# An antibody Fv against glutaredoxin

The target is a glutaredoxin from Gammaproteobacteria, a member of a family of small redox proteins. The site consists mostly of loops, bordered by a helix and a strand.

Target sequence: MTPDHKMILYTRNWCGFCTLVTRTAATLGATIEERNIWQNRKWRQELIDGRGCATVPVLRRNCADGSSDWMPESGDIVRYLSEHYGKAGPPD

Starting Fv: VH: DVQLQESGPSLVKPSQTLSLTCSVTGDSITSNGWSWIRKFPGNRLEYMGYVYYNGNKYYNPSLKSRISITRDTSKNQYYLDLNSVTTEDTATYYCANEHLGYWGQGTLVTVSA VL: DIVLTQSPATLSVTPGNSVSLSCRASQSVGNDLHWYQQKSHESPRLLIKAASTLESGIPSRFSGSGSGTDFTLSINSVETEDFGMYFCQQSEDAPLTFGGGTKLEIK

In silico complex, binder last:
């Protein structure tokens, strides 16, 4: 499966849900740019500007038309990644 | 059974770099995040920073460019370097996991001429 | 930075009595408030995480309550091994900060 969006994940320290998403992405081989909002206050402001709050994790998908889609909730993000970036290949 | 052990000099002169090692057993340092904390005389605790499981770092802004936290995954160790120390950096230094459930024993570092 | 103010600074108690220790945050930290015990010459020991969740291996006489800006650590029937320093710590926003501590001592 080929990703059709640039993906950015907003995270912070002390966030078990953030770790769940980052480890899921690594297991699936999904390419995600991590932006830890504790490491950079400009990333925190990006998240607030896009979401209205600084709650993490949030997956941002940048579309080719210049728009962005903002997906909160670790469960929804994990399901999205599993559905679109899961390893291909039939079990034999 | 994660265990952490600090090591390094107990006396450092002003303007030098304070360098400490934390040896981790019972877990791989790439499986978790790892922290440095210090306790000043008078019982004030300060969170200094961490190295995240993927190698990314966070530093307390109060330490600005003086602090560096690094790791050596082959030795299962991580390190603290604090540059340009003054007597105000005299403290007991602790290593700990990210969520501060496991702590080393602490090592007193005195900064004195 | 989020300032955590602990009170009282020193609390004297006779073993067997119950006590409550206060931690107040300068802004809301939700439930991202944790409690530690530190005895002389020991490392801090995590007691309560996320305001009210007892850490594994910690006696049930310890409990935590509160949310937002006001938090309480309670010790029901204090034992002689409980004397020492108690610190609160917030993980809502960077930098992580600790309270100034409460010393629990024998009356």
């Amino acid at each position: 499966m080929t990703p059709d969006h640039k993906m950015i994940l907003y995270t912070r320290n002390w966030c078990g849900f953030c770790t769940l998403v980052t480890r899921t992405a690594a297991t699936l081989g999904a390419t995600i740019e991590e932006r830890n909002i504790w490491q950079n206050r400009k990333w925190r402001q990006e998240l607030i500007d896009g979401r209205g709050c600084a709650t993490v994790p949030v997956l941002r998908r940048n579309c080719a038309d210049g728009s962005s889609d903002w997906m909160p909730e670790s469960g929804d993000i994990v399901r999205y990644l599993s559905e679109h970036y899961g390893k291909a290949g039939p079990p034999d | 059974d994660v265990q952490l052990q600090e090591s390094g000099p107990s006396l450092v002169k002003p303007s030098q770099t304070l360098s400490l090692t934390c040896s981790v057993t019972g877990d791989s340092i790439t499986s978790n995040g790892w922290s440095w904390i210090r306790k000043f005389p008078g019982n004030r605790l300060e969170y200094m920073g961490y190295v995240y499981y993927n190698g990314n770092k966070y530093y307390n802004p109060s330490l600005k460019s003086r602090i560096s936290i690094t790791r050596d995954t082959s030795k299962n160790q991580y390190y603290l370097d604090l540059n340009s120390v003054t007597t105000e950096d005299t403290a007991t230094y602790y290593c700990a996991n990210e969520h501060l459930g496991y702590w080393g024993q602490g090592t007193l570092v005195t900064v004195s001429a | 930075d989020i300032v955590l103010t602990q009170s009282p600074a020193t609390l004297s108690v006779t073993p067997g009595n119950s006590v409550s220790l206060s931690c107040r945050a300068s802004q809301s930290v939700g439930n991202d408030l944790h409690w530690y015990q530190q005895k002389s010459h020991e490392s801090p020991r995590l007691l309560i995480k996320a305001a009210s969740t007892l850490e594994s291996g910690i006696p049930s006489r310890f409990s935590g309550s509160g949310s937002g800006t006001d938090f309480t650590l309670s010790i029901n029937s204090v034992e002689t091994e409980d004397f020492g320093m108690y610190f609160c710590q917030q993980s809502e926003d960077a930098p992580l900060t600790f309270g100034g501590g409460t010393k629990l001592e024998i009356k």

All structures and effects on binding here are computed from predictions of the interface, not measured. Numbering is sequential along each chain, and residues without a chain label are the target's.

At the start, Trp14 is surrounded by heavy-chain His99 and Leu100 and light-chain His34, Gln89, Ser91 and Leu96. Arg12 forms a salt bridge with light-chain Asp32, while Trp38 lies against both chains. CDR-H2 hydrogen-bonds to Asn13, Thr19, Thr22, Glu34 and Gln39. This design is the first reference, the running best against which a trial is judged.

## CDR-H2 and the rim of the site

The first trial, heavy-chain Asn54Gln/Tyr58His with light-chain Gln89Tyr, ranks lower. The original residues hydrogen-bond to Glu34, lie against Trp38 and line the Trp14 pocket, respectively. The variant cannot be placed reliably, so any of these contacts could be involved.

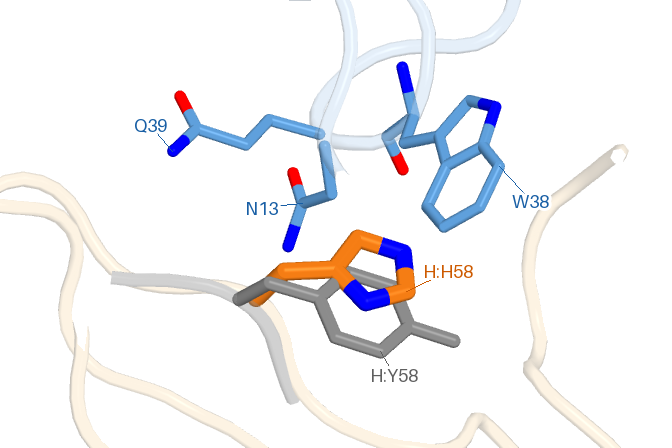
Heavy-chain Tyr58His overlaid on the reference pose, with the old side chain gray, the new one orange, and target Asn13, Trp38 and Gln39 blue. Throughout, dashed lines are the polar contacts of just the one model drawn; the text counts only contacts that most of the models share.

Heavy-chain Tyr52Leu/Tyr53Trp/Tyr58Phe ranks about level and is not kept. The leucine loses the hydrogen bond to Thr19, the tryptophan trades one to Thr22 for packing against Thr22 and Arg23, and the phenylalanine meets Gln39 instead of Trp38. New packing may offset the lost polar contacts.

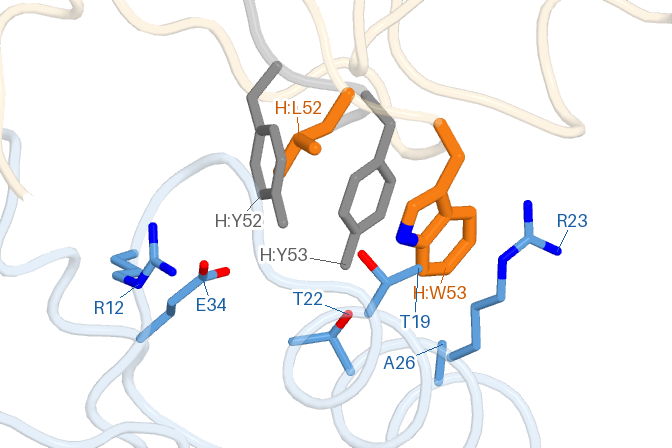
Heavy-chain Tyr52Leu/Tyr53Trp with target Thr19, Thr22 and Arg23.

Heavy-chain Tyr53Lys with light-chain Glu92Asp/Pro95Leu is a better predicted binder and becomes the reference. The Thr22 hydrogen bond goes, neither lysine nor leucine holds a steady contact, and the aspartate only grazes Arg12 and Trp38, like the glutamate before it. The pose shifts, however: heavy-chain Tyr52 and Asn54 now engage Gln39, while bonds to Thr19 and Arg23 and the packing of heavy-chain Tyr50 against Asn13 disappear. This reseating may explain the gain, though no single mutation can be credited.

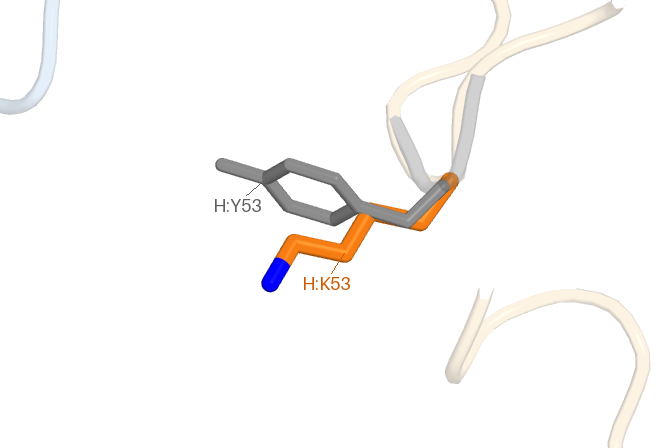
Heavy-chain Tyr53Lys, with the old binder overlaid on the new pose.

With heavy-chain Asn32His/Asn56Ser and light-chain Asp92Glu, predicted binding hardly changes, and the reference stays. The serine keeps the asparagine's hydrogen bond to Gln39 and adds packing there. Heavy-chain Tyr50 settles against Asn13 again, but heavy-chain Asn54 loses its Gln39 bond, perhaps evening things out. The other two mutated positions make little or no contact.

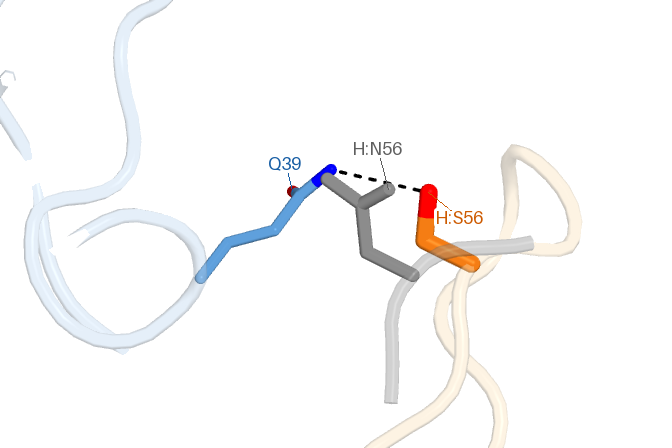
Heavy-chain Asn56Ser beside target Gln39.

## The light chain and the Trp14 pocket

Heavy-chain Tyr50Asn with light-chain Asp93Asn/Leu96Phe is predicted to bind much worse. In the reference, the tyrosine and aspartate only brush the target, whereas the leucine rests against Trp14. A rigid phenyl ring might crowd that indole, but there is no dependable pose to check.

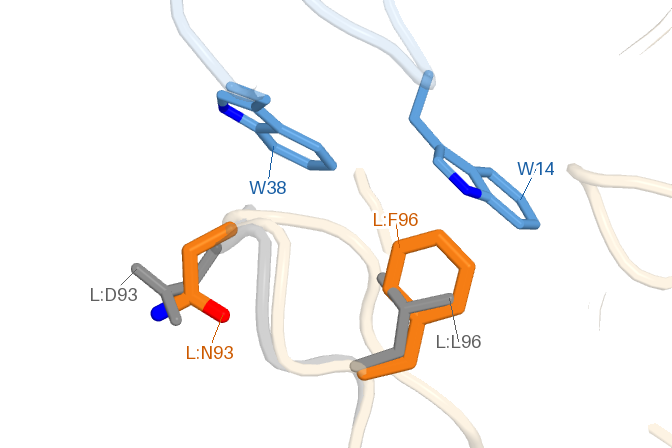
Light-chain Asp93Asn/Leu96Phe overlaid on the reference pose near target Trp14 and Trp38.

The next trial combines heavy-chain His99Ser with light-chain Ser91Gly/Asp93Gly and ranks far lower. Heavy-chain His99 and light-chain Ser91 both flank Trp14, and the latter's backbone hydrogen-bonds to Arg12. The new contacts are uncertain, but smaller side chains probably open the pocket, and glycines may loosen CDR-L3.

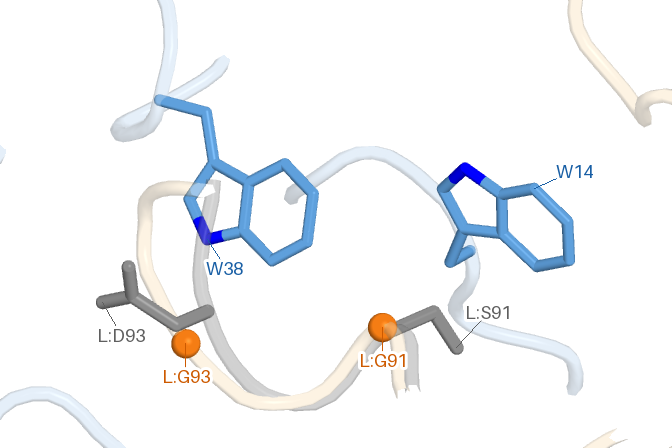
Light-chain Ser91Gly/Asp93Gly overlaid on the reference pose near target Trp14 and Trp38.

Light-chain Asp32Glu/His34Phe/Ala94Val gives a much poorer predicted binder, with no reliable pose. It alters the Arg12 salt bridge and the packing against Trp14 and Trp38 together. Each replacement is larger, so fit may be the problem even though the negative charge is preserved.

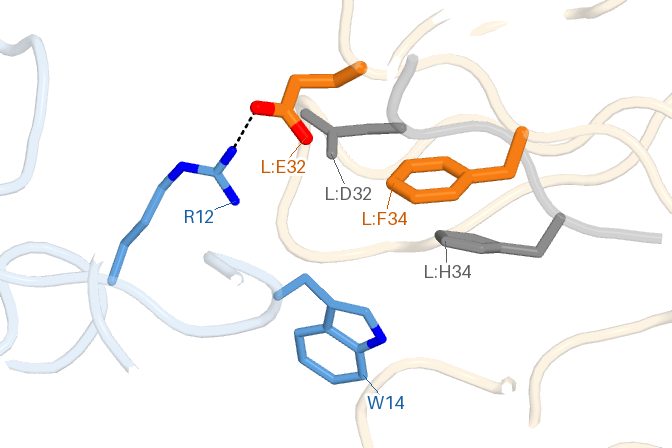
Light-chain Asp32Glu/His34Phe with target Arg12 and Trp14.

Heavy-chain His99Leu with light-chain His34Trp/Gln89Ile also ranks far lower. Both histidines lie against Trp14, and the glutamine just reaches it. The variant's placement is unresolved, but the result suggests that extra hydrophobicity cannot replace the pocket's shape and polar groups.

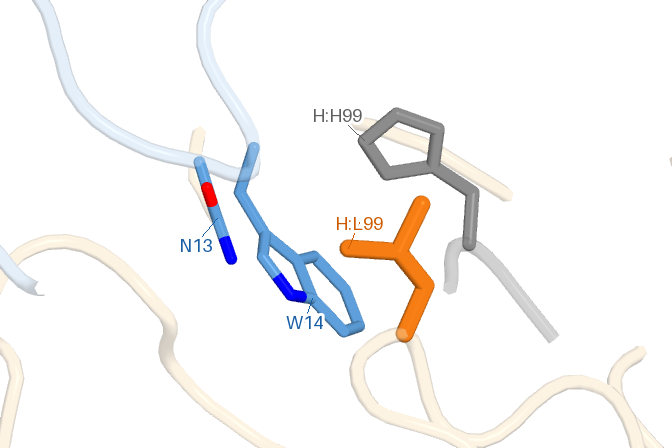
Heavy-chain His99Leu with target Asn13 and Trp14.

## The heavy chain around Asn13 and Gln39

For heavy-chain Tyr52Arg with light-chain Ser91Ala/Asp93Ser, predicted binding is much worse. A flexible cation replaces the ring against Gln39, and a hydroxyl disappears beside Trp14, while the replaced aspartate only skims Trp38. Without a trustworthy pose, the cause stays open.

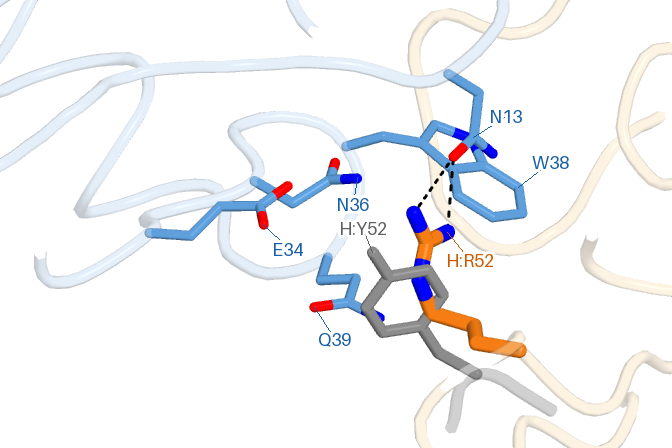
Heavy-chain Tyr52Arg with target Asn13, Glu34, Asn36, Trp38 and Gln39.

Heavy-chain Asn54Thr/Glu98Pro with light-chain His34Thr ranks far below the reference and cannot be placed with confidence. The original residues supply hydrogen bonds to Gln39 and Asn13 and packing against Trp14. Proline lacks both a carboxylate and a backbone NH and could distort CDR-H3, although its effect is not isolated.

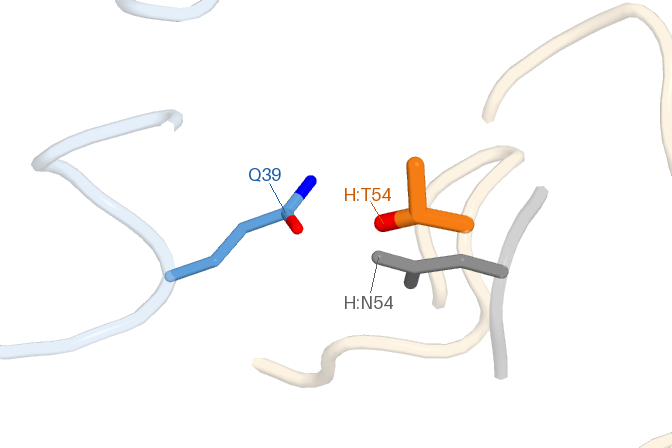
Heavy-chain Asn54Thr overlaid on the reference pose beside target Gln39.

Heavy-chain Gly33Ser/Tyr50His/Asn56Ser is predicted to bind better and is carried forward as the reference. In CDR-H1, heavy-chain Ser33 hydrogen-bonds to Asn13, where glycine makes no steady contact. The histidine only grazes Asn13, and heavy-chain Ser56 again adds packing to the Gln39 hydrogen bond. Elsewhere, heavy-chain Lys53 gains a salt bridge to Glu34, and heavy-chain Tyr52 and Glu98 gain packing against Asn36 and Asn13, respectively. Since heavy-chain Asn56Ser also appears in a level trial, the benefit may depend on its partners here.

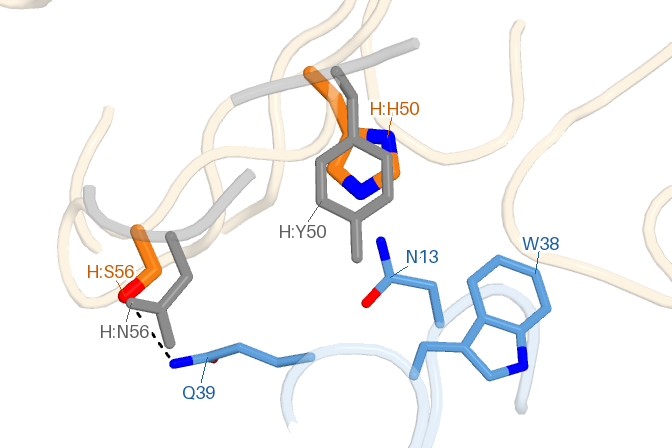
Heavy-chain Tyr50His/Asn56Ser with target Asn13, Trp38 and Gln39.

## CDR-H3 and the Trp14 backbone

Heavy-chain Glu98Phe/Leu100Ile with light-chain Asp93Tyr is a far poorer predicted binder. The glutamate hydrogen-bonds to Trp14 through its own backbone and also bonds to the Trp14 backbone. The leucine lines the pocket, and the aspartate is peripheral. No firm pose emerges, but losing the carboxylate is a plausible cost.

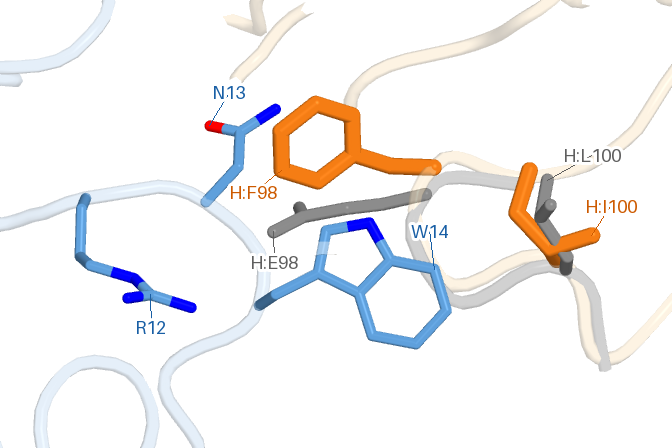
Heavy-chain Glu98Phe/Leu100Ile overlaid on the reference pose near target Arg12, Asn13 and Trp14.

Combining heavy-chain Tyr52Val/Glu98Thr with light-chain Ser91Asp lowers the rank sharply and leaves the pose uncertain. The reference's tyrosine spans Asn13, Asn36, Trp38 and Gln39 and hydrogen-bonds to the Trp38 backbone, a reach valine lacks. Threonine may fall short of the Trp14 backbone, and aspartate may bury a charge beside the indole.

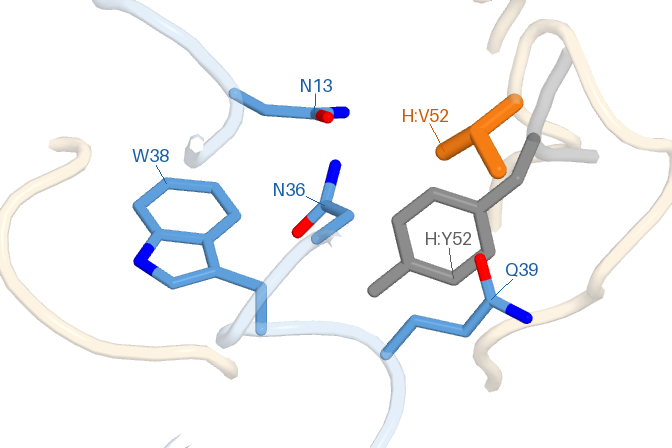
Heavy-chain Tyr52Val overlaid on the reference pose near target Asn13, Asn36, Trp38 and Gln39.

Heavy-chain Glu98Asp/Leu100Phe with light-chain Asp92Asn ranks about the same and is not adopted. Heavy-chain Asp98 retains the Asn13 packing and the bond to the Trp14 backbone, though the bond from its own backbone goes. The phenylalanine still lies against Trp14, and the light-chain position remains marginal. A shorter acid and a larger hydrophobe thus seem tolerable together.

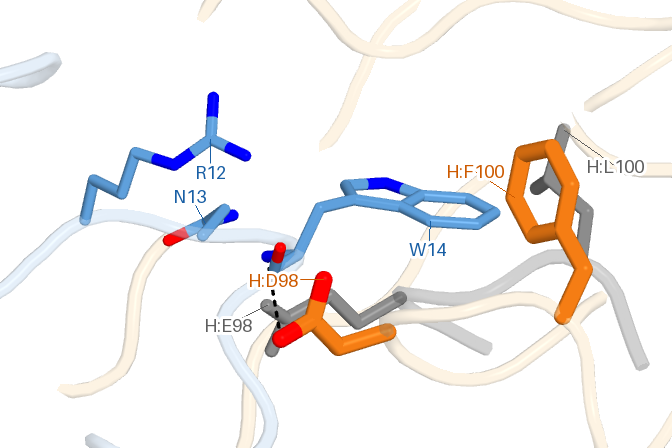
Heavy-chain Glu98Asp/Leu100Phe with target Arg12, Asn13 and Trp14.

## Both chains around Trp38

Heavy-chain Tyr52Leu/Leu100Phe with light-chain Leu96Phe is predicted to bind far worse, with no credible pose. Because heavy-chain Phe100 is tolerated in the previous trial, suspicion falls on losing the tyrosine's broad contacts or enlarging light-chain Leu96, which touches both Trp14 and Trp38. Heavy-chain Tyr52Leu does appear in an earlier level trial, but that precedes the pose shift.

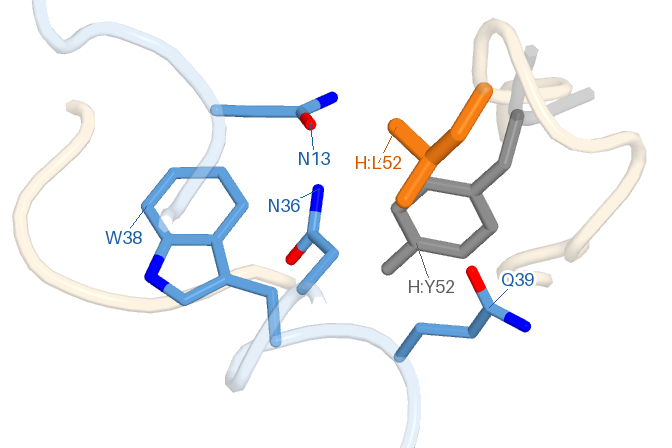
Heavy-chain Tyr52Leu overlaid on the reference pose near target Asn13, Asn36, Trp38 and Gln39.

Heavy-chain Ser56Asp with light-chain Asp32Tyr/Ala94Leu ranks much lower. The new aspartate keeps the Gln39 contacts and the leucine still meets Trp38, but the tyrosine replaces the Arg12 salt bridge with packing alone. That lost charge pair is the most visible explanation, although the other mutations may contribute.

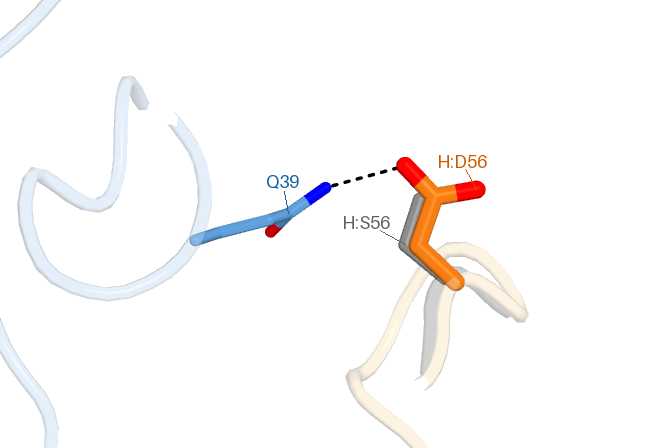
Heavy-chain Ser56Asp beside target Gln39.

## The whole interface

The best design carries heavy-chain Gly33Ser/Tyr50His/Tyr53Lys/Asn56Ser and light-chain Glu92Asp/Pro95Leu. It ranks far higher than the start, and its interface is predicted with moderate confidence.

Final Fv: VH: DVQLQESGPSLVKPSQTLSLTCSVTGDSITSNSWSWIRKFPGNRLEYMGHVYKNGSKYYNPSLKSRISITRDTSKNQYYLDLNSVTTEDTATYYCANEHLGYWGQGTLVTVSA VL: DIVLTQSPATLSVTPGNSVSLSCRASQSVGNDLHWYQQKSHESPRLLIKAASTLESGIPSRFSGSGSGTDFTLSINSVETEDFGMYFCQQSDDALLTFGGGTKLEIK

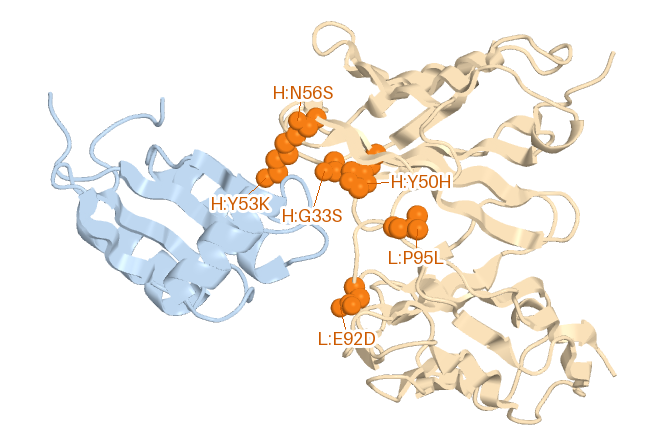
The final complex, with the target pale blue, the binder pale orange and side chains that differ from the start as orange spheres.

The predictions favor a closely fitted Trp14 pocket built from heavy-chain His99 and light-chain His34, Gln89, Ser91 and Leu96, with a hydrophobe at heavy-chain position 100. They favor acids at heavy-chain position 98, facing the Trp14 backbone, and light-chain position 32, where aspartate pairs with Arg12.

Around that core, they favor heavy-chain Tyr52 spanning Asn13, Asn36, Trp38 and Gln39, and the small light-chain Ala94 against Trp38. Compact polar residues at heavy-chain positions 33, 54 and 56 suit the amides of Asn13 and Gln39, and heavy-chain Lys53 complements Glu34.

Because the mutations come in groups, these preferences are inferences. The predictions argue against combinations that enlarge or hollow out the light-chain wall of the pocket, replace its histidines, remove either acid, or take away heavy-chain Tyr52 once it sits against Gln39.